Client: The target is an Smr domain-containing protein from Bacteroidota: MEQERYDIEKDKNDFVYWFFSEGPRGRIKKGVRFRHMPDVGKNAFNLAFGDWEDSTKSLDDRVVSNNGDHLKVLHSVAEAVREFMNLWPDAVLHVRGSTSSRTRLYQMGIASFWKEISQEFEIWGKEGKEWGPFKKGVNYGEFLLFKKIN

The starting binder is: SEEIEEIRKKIRKIRKQIKKIRKEARKVKKKMKKAKKKGASKKEQEALELRYAVLQALLRVLRRELRKLLKEESEARKKQQ

Predicted structure:
Amino acid sequence: MEQERYDIEKDKNDFVYWFFSEGPRGRIKKGVRFRHMPDVGKNAFNLAFGDWEDSTKSLDDRVVSNNGDHLKVLHSVAEAVREFMNLWPDAVLHVRGSTSSRTRLYQMGIASFWKEISQEFEIWGKEGKEWGPFKKGVNYGEFLLFKKIN
Amino acid sequence: SEEIEEIRKKIRKIRKQIKKIRKEARKVKKKMKKAKKKGASKKEQEALELRYAVLQALLRVLRRELRKLLKEESEARKKQQ
Repeated sequence: MEQERYDIEKDKNDFVYWFFSEGPRGRIKKGVRFRHMPDVGKNAFNLAFGDWEDSTKSLDDRVVSNNGDHLKVLHSVAEAVREFMNLWPDAVLHVRGSTSSRTRLYQMGIASFWKEISQEFEIWGKEGKEWGPFKKGVNYGEFLLFKKIN
Repeated sequence: SEEIEEIRKKIRKIRKQIKKIRKEARKVKKKMKKAKKKGASKKEQEALELRYAVLQALLRVLRRELRKLLKEESEARKKQQ
């Protein structure tokens, strides 16, 4: 199945990317934010995405704004991740949804683009209290993503 | 041969990386035990747990790559015989 994506732009802040979702609900600005986690490690970052508000420079990752384009949005997020990881190849990304629905959305994205993502990245999930390599069909609460060693 | 020596260089480099990360993982595990004992904040304990998870994931990947390189070295040596 062929998956489209939106055009993404990198913000002047090095750790934010955005794109515009287009559909029945109009034009919705989406943001992808990488936030450094120094307490976890020098190369550790949190990944989040959601609706971007320019006036407050903030990300709303709790609201489900829906143009019926979940896969296109998730593909756009994956491209932002690829661009970030090209700039910071040693980065380790931590992903956890602010709600269970957001966590399931991230899991759906990973599973839907598995063939593409797994060629470049190692993906781990936390099932209960245990971390292990991502497997389709397992429900995870958190994820880790980093570039493959090649 | 040149091929075998290049593989051996990669093996030495990755073993050094594994040793360094194993050492750091042991330090983090000790910090996790201390933090739990002294009743450190939930946030501090979660950060240490995530740091440990990152190090363990890296070790698993590096050990997989080491096994691959050891197989390649063995195959290259057999070709020379």

Consultant: All structures and outcomes here are computed, and none has been checked by experiment.

Client: What happens with binder edits Leu50 to Ala and Gln56 to Phe?

Consultant: They are predicted to be severely damaging, leaving no reliable binding mode. Leu50 nestles against target Val40, His94 and Trp131, while Gln56 only grazes target Trp124. Alanine probably leaves that patch unfilled, though either edit could contribute.

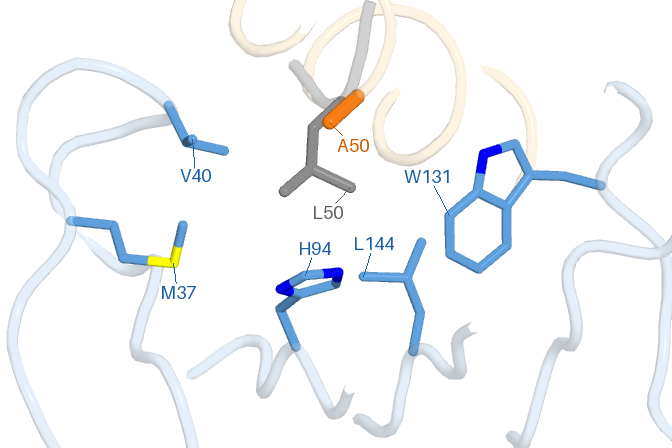
Leu50 to Ala overlaid on the reference pose near target Val40, His94 and Trp131, with the old side chain gray, the new orange and target residues blue. Here and below, any dashes link polar atoms that lie close in one sampled model; the text follows the consensus of the predictions, so the two can differ.

Client: And Ala53 to Ile with Arg64 to Tyr?

Consultant: This variant ranks lower. Ile53 keeps alanine's contact with target Trp131 and reaches Leu144. Tyr64 trades a salt bridge to target Glu122 for contact with Ile149 and a hydrogen bond to Asn150. Crowding or the lost charge pair may outweigh those gains.

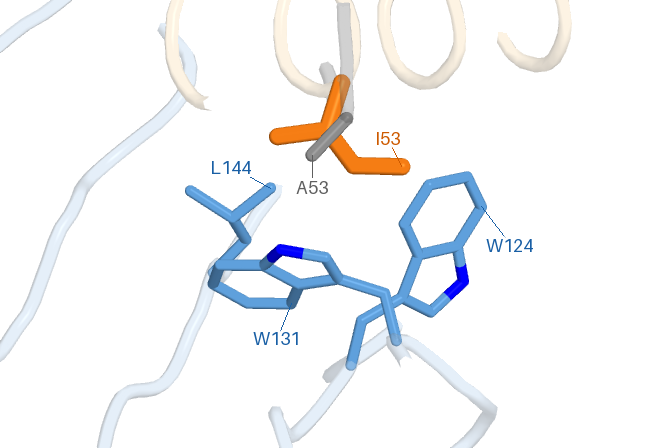
Ala53 to Ile beside target Trp124, Trp131 and Leu144.

Client: What about Arg51 to Lys and Val54 to Ser?

Consultant: The calculation disfavors them. Lys51 still meets target Val40, but Ser54 hardly reaches target Val92 and Leu144, which valine covered. Binder Leu58 also loses target Phe146. A small polar group likely suits this greasy surface poorly.

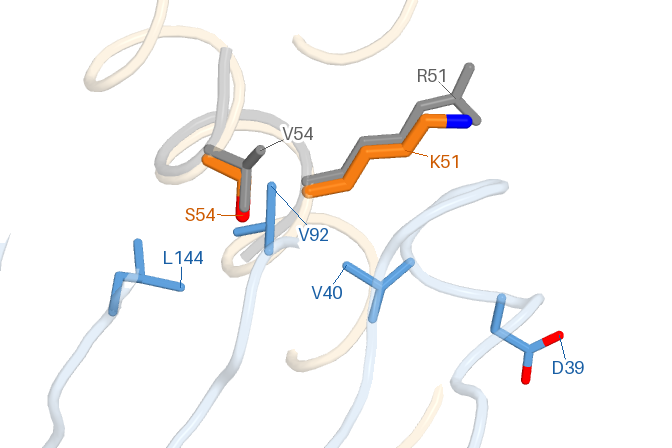
Val54 to Ser and Arg51 to Lys near target Val40, Val92 and Leu144.

Client: Ala47 to Glu with Ala53 to Lys?

Consultant: These are predicted to be highly deleterious, with no dependable pose. Ala47 skims target Asp39 and Val40, so glutamate might be repelled by the aspartate. Lysine may be too long for alanine's place against target Trp131.

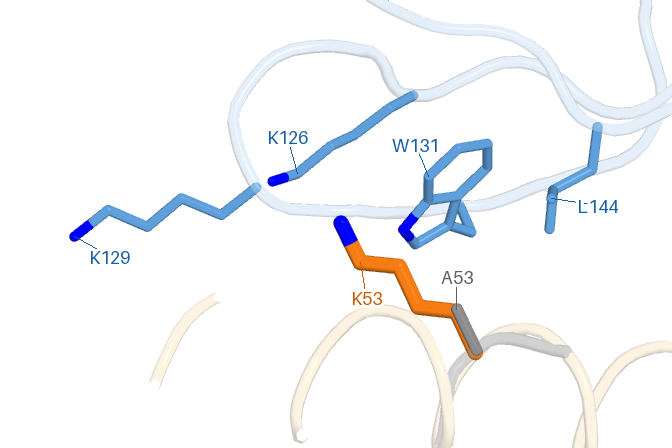
Ala53 to Lys overlaid on the reference pose near target Trp131 and Leu144.

Client: How do Leu50 to Met and Val61 to Thr fare?

Consultant: They are predicted to diminish binding. Met50 keeps target Val40 and His94 and adds Met37, but loses Trp131. Val61 touches target Glu122, Phe146 and Ile149, whereas the more polar threonine retains only Ile149.

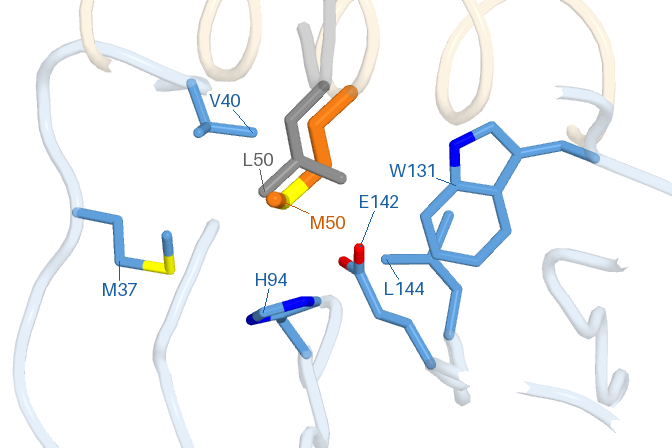
Leu50 to Met among target Met37, Val40, His94 and Trp131.

Client: And Val61 to Leu alone?

Consultant: It ranks lower. Leucine keeps target Phe146 and Ile149 but loses Glu122, and the binder shifts. Binder Leu58 and Leu62 lose their holds on that patch, despite gains elsewhere, including a salt bridge from binder Glu49 to target Lys126. Valine's compact shape seems to fit better.

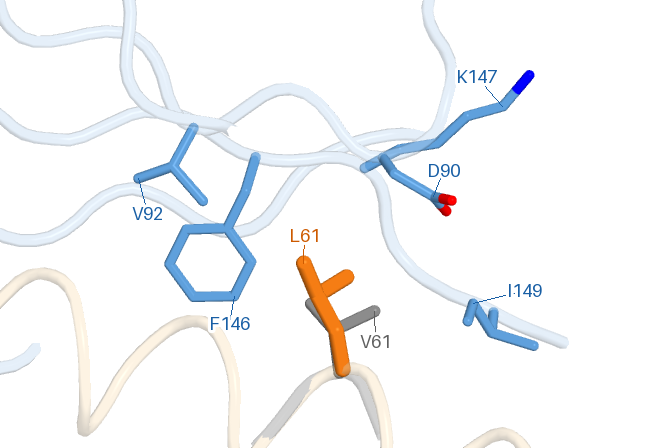
Val61 to Leu near target Phe146 and Ile149, with the old binder overlaid on the new pose.

Client: What of Ala47 to Leu with Leu50 to Phe?

Consultant: The calculation strongly disfavors the pair and finds no convincing placement. A rigid ring may not fit leucine's niche between target Val40, His94 and Trp131, though Leu47's share is unknown.

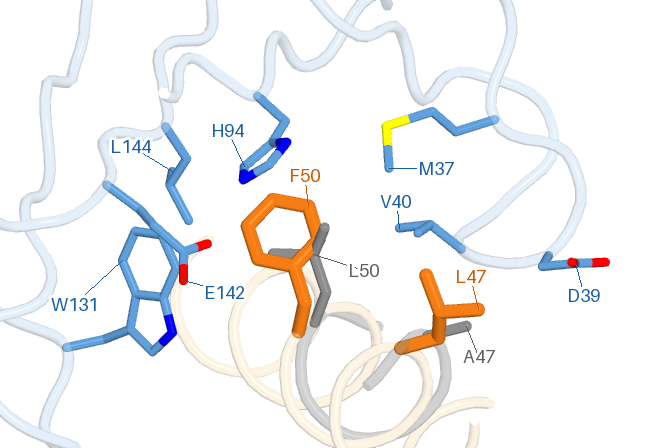
Leu50 to Phe and Ala47 to Leu near target Asp39, Val40, His94 and Trp131.

Client: Leu50 to Met by itself?

Consultant: That is predicted to be deleterious. Methionine again gains target Met37 and gives up Trp131. With the edit isolated, the likely lesson is that leucine's branched shape matters as well as its hydrophobicity.

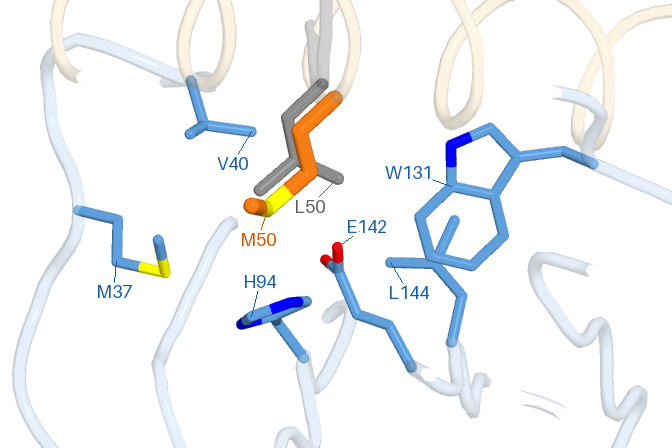
Leu50 to Met beside target Met37, Val40, His94 and Trp131.

Client: Leu50 to Asn with Ala57 to Ser?

Consultant: This variant ranks far lower and has no trustworthy pose. Both edits put polar groups against largely nonpolar surfaces, at target Val40 and Trp131 for position 50, and Trp124 and Phe146 for 57. Burying them is probably costly.

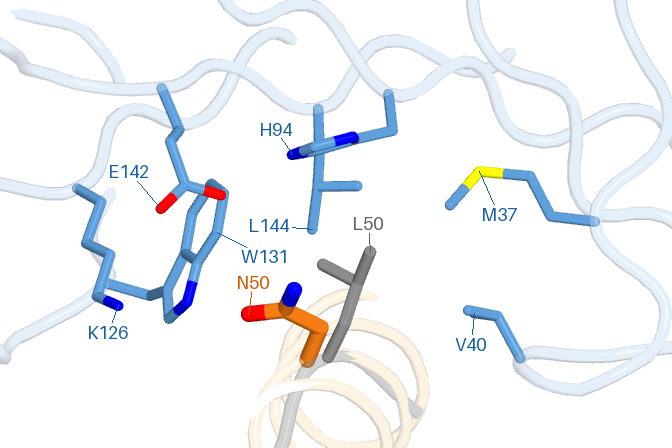
Leu50 to Asn overlaid on the reference pose near target Val40, His94 and Trp131.

Client: What about Ala47 to Phe and Arg51 to Lys?

Consultant: They are predicted to boost binding, and this variant becomes the reference. Phe47 lies against target Asp39 and Val40, which alanine only skimmed, while Lys51 loosens its contact with Val40. The binder shifts, pairing its Glu49 with target Lys126 and setting Gln56 on target Trp124, while Leu58 and Leu62 leave target Phe146 and Ile149. Val61 to Leu brought similar changes without benefit, so the ring is a plausible cause, though it is not isolated.

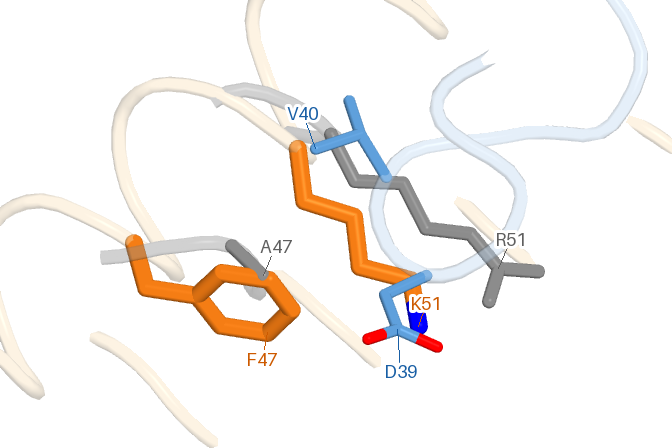
Ala47 to Phe and Arg51 to Lys beside target Asp39 and Val40.

Client: Ala53 to Leu with Leu58 to Phe?

Consultant: The pair is predicted to be very damaging. Leu53 still touches target Trp131, and Phe58 adds target Asp90 to the Asn43 contact that Leu58 now makes. However, binder Leu50, Val54 and Arg60 lose target Trp131, Leu144 and Glu122, respectively. The extra bulk may prop the helix away.

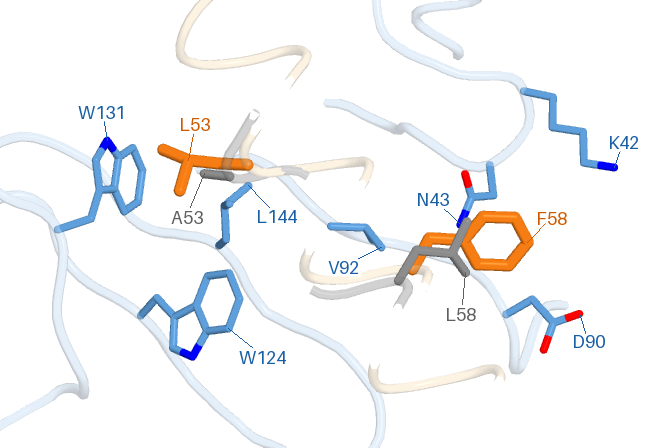
Leu58 to Phe and Ala53 to Leu near target Asn43, Asp90 and Trp131.

Client: And Lys68 to Trp?

Consultant: It is predicted to be neutral, so the reference stays. Lysine only brushes target Ile149, and tryptophan finds no lasting partner, suggesting a position outside the main interface.

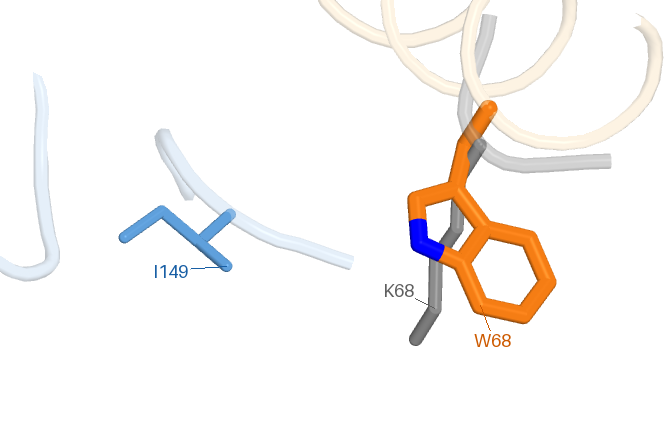
Lys68 to Trp near target Ile149.

Client: Glu49 to Gln with Leu50 to Met?

Consultant: These rank much lower, with no credible binding mode. Glutamine lacks the charge for the salt bridge to target Lys126, which may compound the cost seen earlier for Met50.

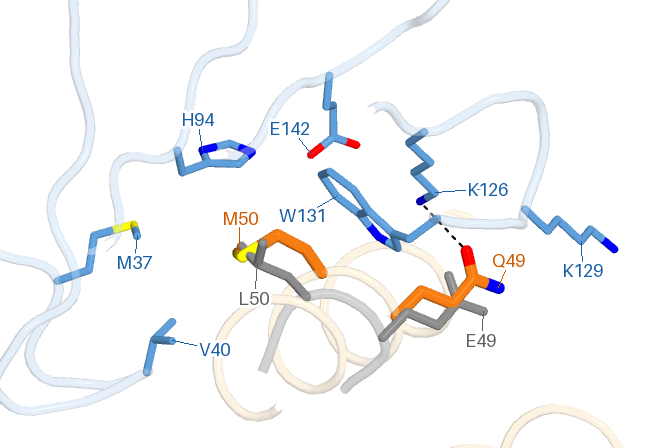
Leu50 to Met and Glu49 to Gln near target His94, Lys126 and Trp131.

Client: What does Ala53 to Gly do?

Consultant: It is favored by the calculation and gives the new reference. Alanine pressed on target Trp131, whereas glycine only skims Trp124, Trp131 and Leu144. Binder Glu46 gains a salt bridge to target Arg96, and Glu49 settles against target Lys126 and Lys129, although Val54 loses target Leu144 and Arg64 loses target Glu122. Glycine usually weakens a helix, but here it may allow a closer approach.

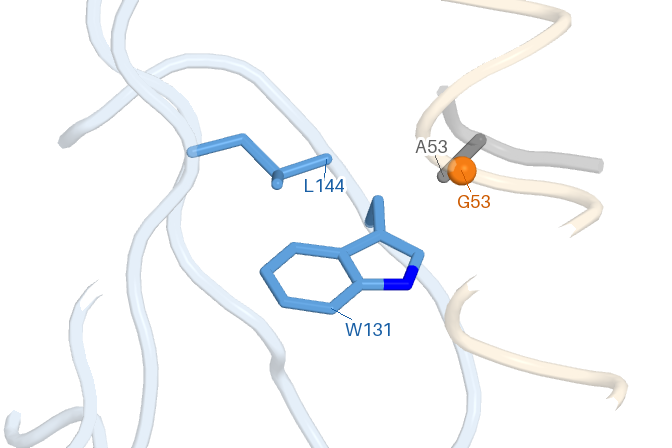
Ala53 to Gly beside target Trp131 and Leu144.

Client: Glu24 to Leu with Val54 to Ala?

Consultant: They are predicted to diminish binding sharply, leaving the pose uncertain. Glu24, on the binder's first helix, has no stable target partner. Val54 covers target Val40, Ala44 and Val92, so shrinking it is the likelier cause, consistent with the serine variant.

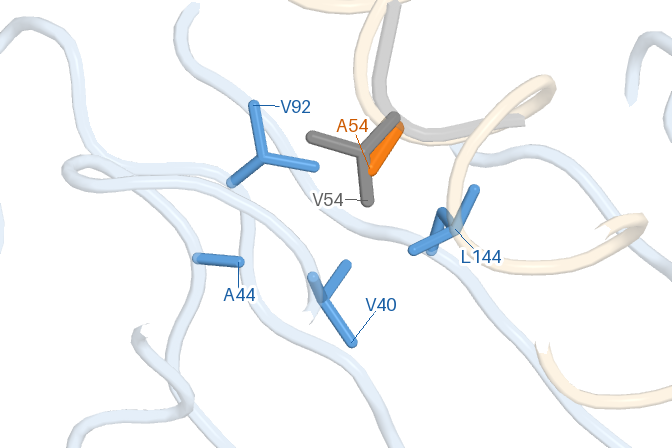
Val54 to Ala near target Val40, Ala44, Val92 and Leu144.

Client: And Leu58 to Asn with Lys71 to Arg?

Consultant: The pair is predicted to be advantageous and is carried forward. Leu58 rested on target Asn43 and Val92, while Asn58 hydrogen-bonds to Asn43, plausibly a better match for this polar edge. Arg71 grazes target Asn150, where lysine had no steady contact. Binder Lys51 and Arg64 also gain hydrogen bonds to the backbone of target Asp39 and Ile149, respectively. Neither edit can take sole credit.

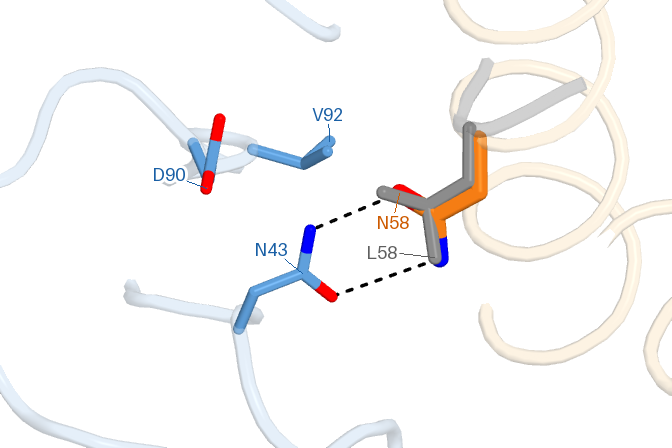
Leu58 to Asn near target Asn43, Asp90 and Val92.

Client: Which design is best overall?

Consultant: That last variant, which ranks far higher than the start and has a confidently predicted interface. It carries Ala47 to Phe, Arg51 to Lys, Ala53 to Gly, Leu58 to Asn and Lys71 to Arg: SEEIEEIRKKIRKIRKQIKKIRKEARKVKKKMKKAKKKGASKKEQEFLELKYGVLQANLRVLRRELRKLLREESEARKKQQ

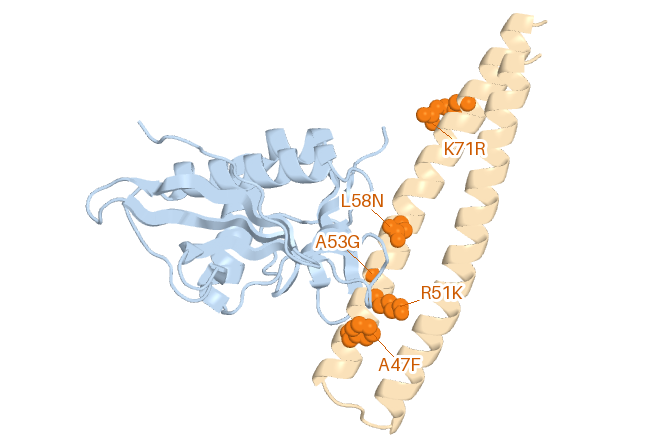
The final complex, with the target pale blue, the binder pale orange and changed side chains as orange spheres.

Client: So what does this target want from a binder?

Consultant: The predictions favor a helix lying close against the target's strands and neighboring loops. Binder Leu50, Val54, Ala57 and Val61 form its nonpolar core, covering target Val40, Val92, Trp131, Phe146 and Ile149. Glycine is preferred at 53, facing target Trp131, and the best design places an aromatic ring at 47 against target Val40.

Around that core, the favored design uses polar partners: binder Glu46, Glu49 and Glu65 pair with target Arg96, Lys126 and Lys147, binder Arg60 with target Glu122, and binder Asn58 with target Asn43. The predictions argue against replacing Leu50 or lengthening Val61 and, less directly because the edits came in pairs, against bulk at 53, a smaller residue at 54 or polar groups in the core.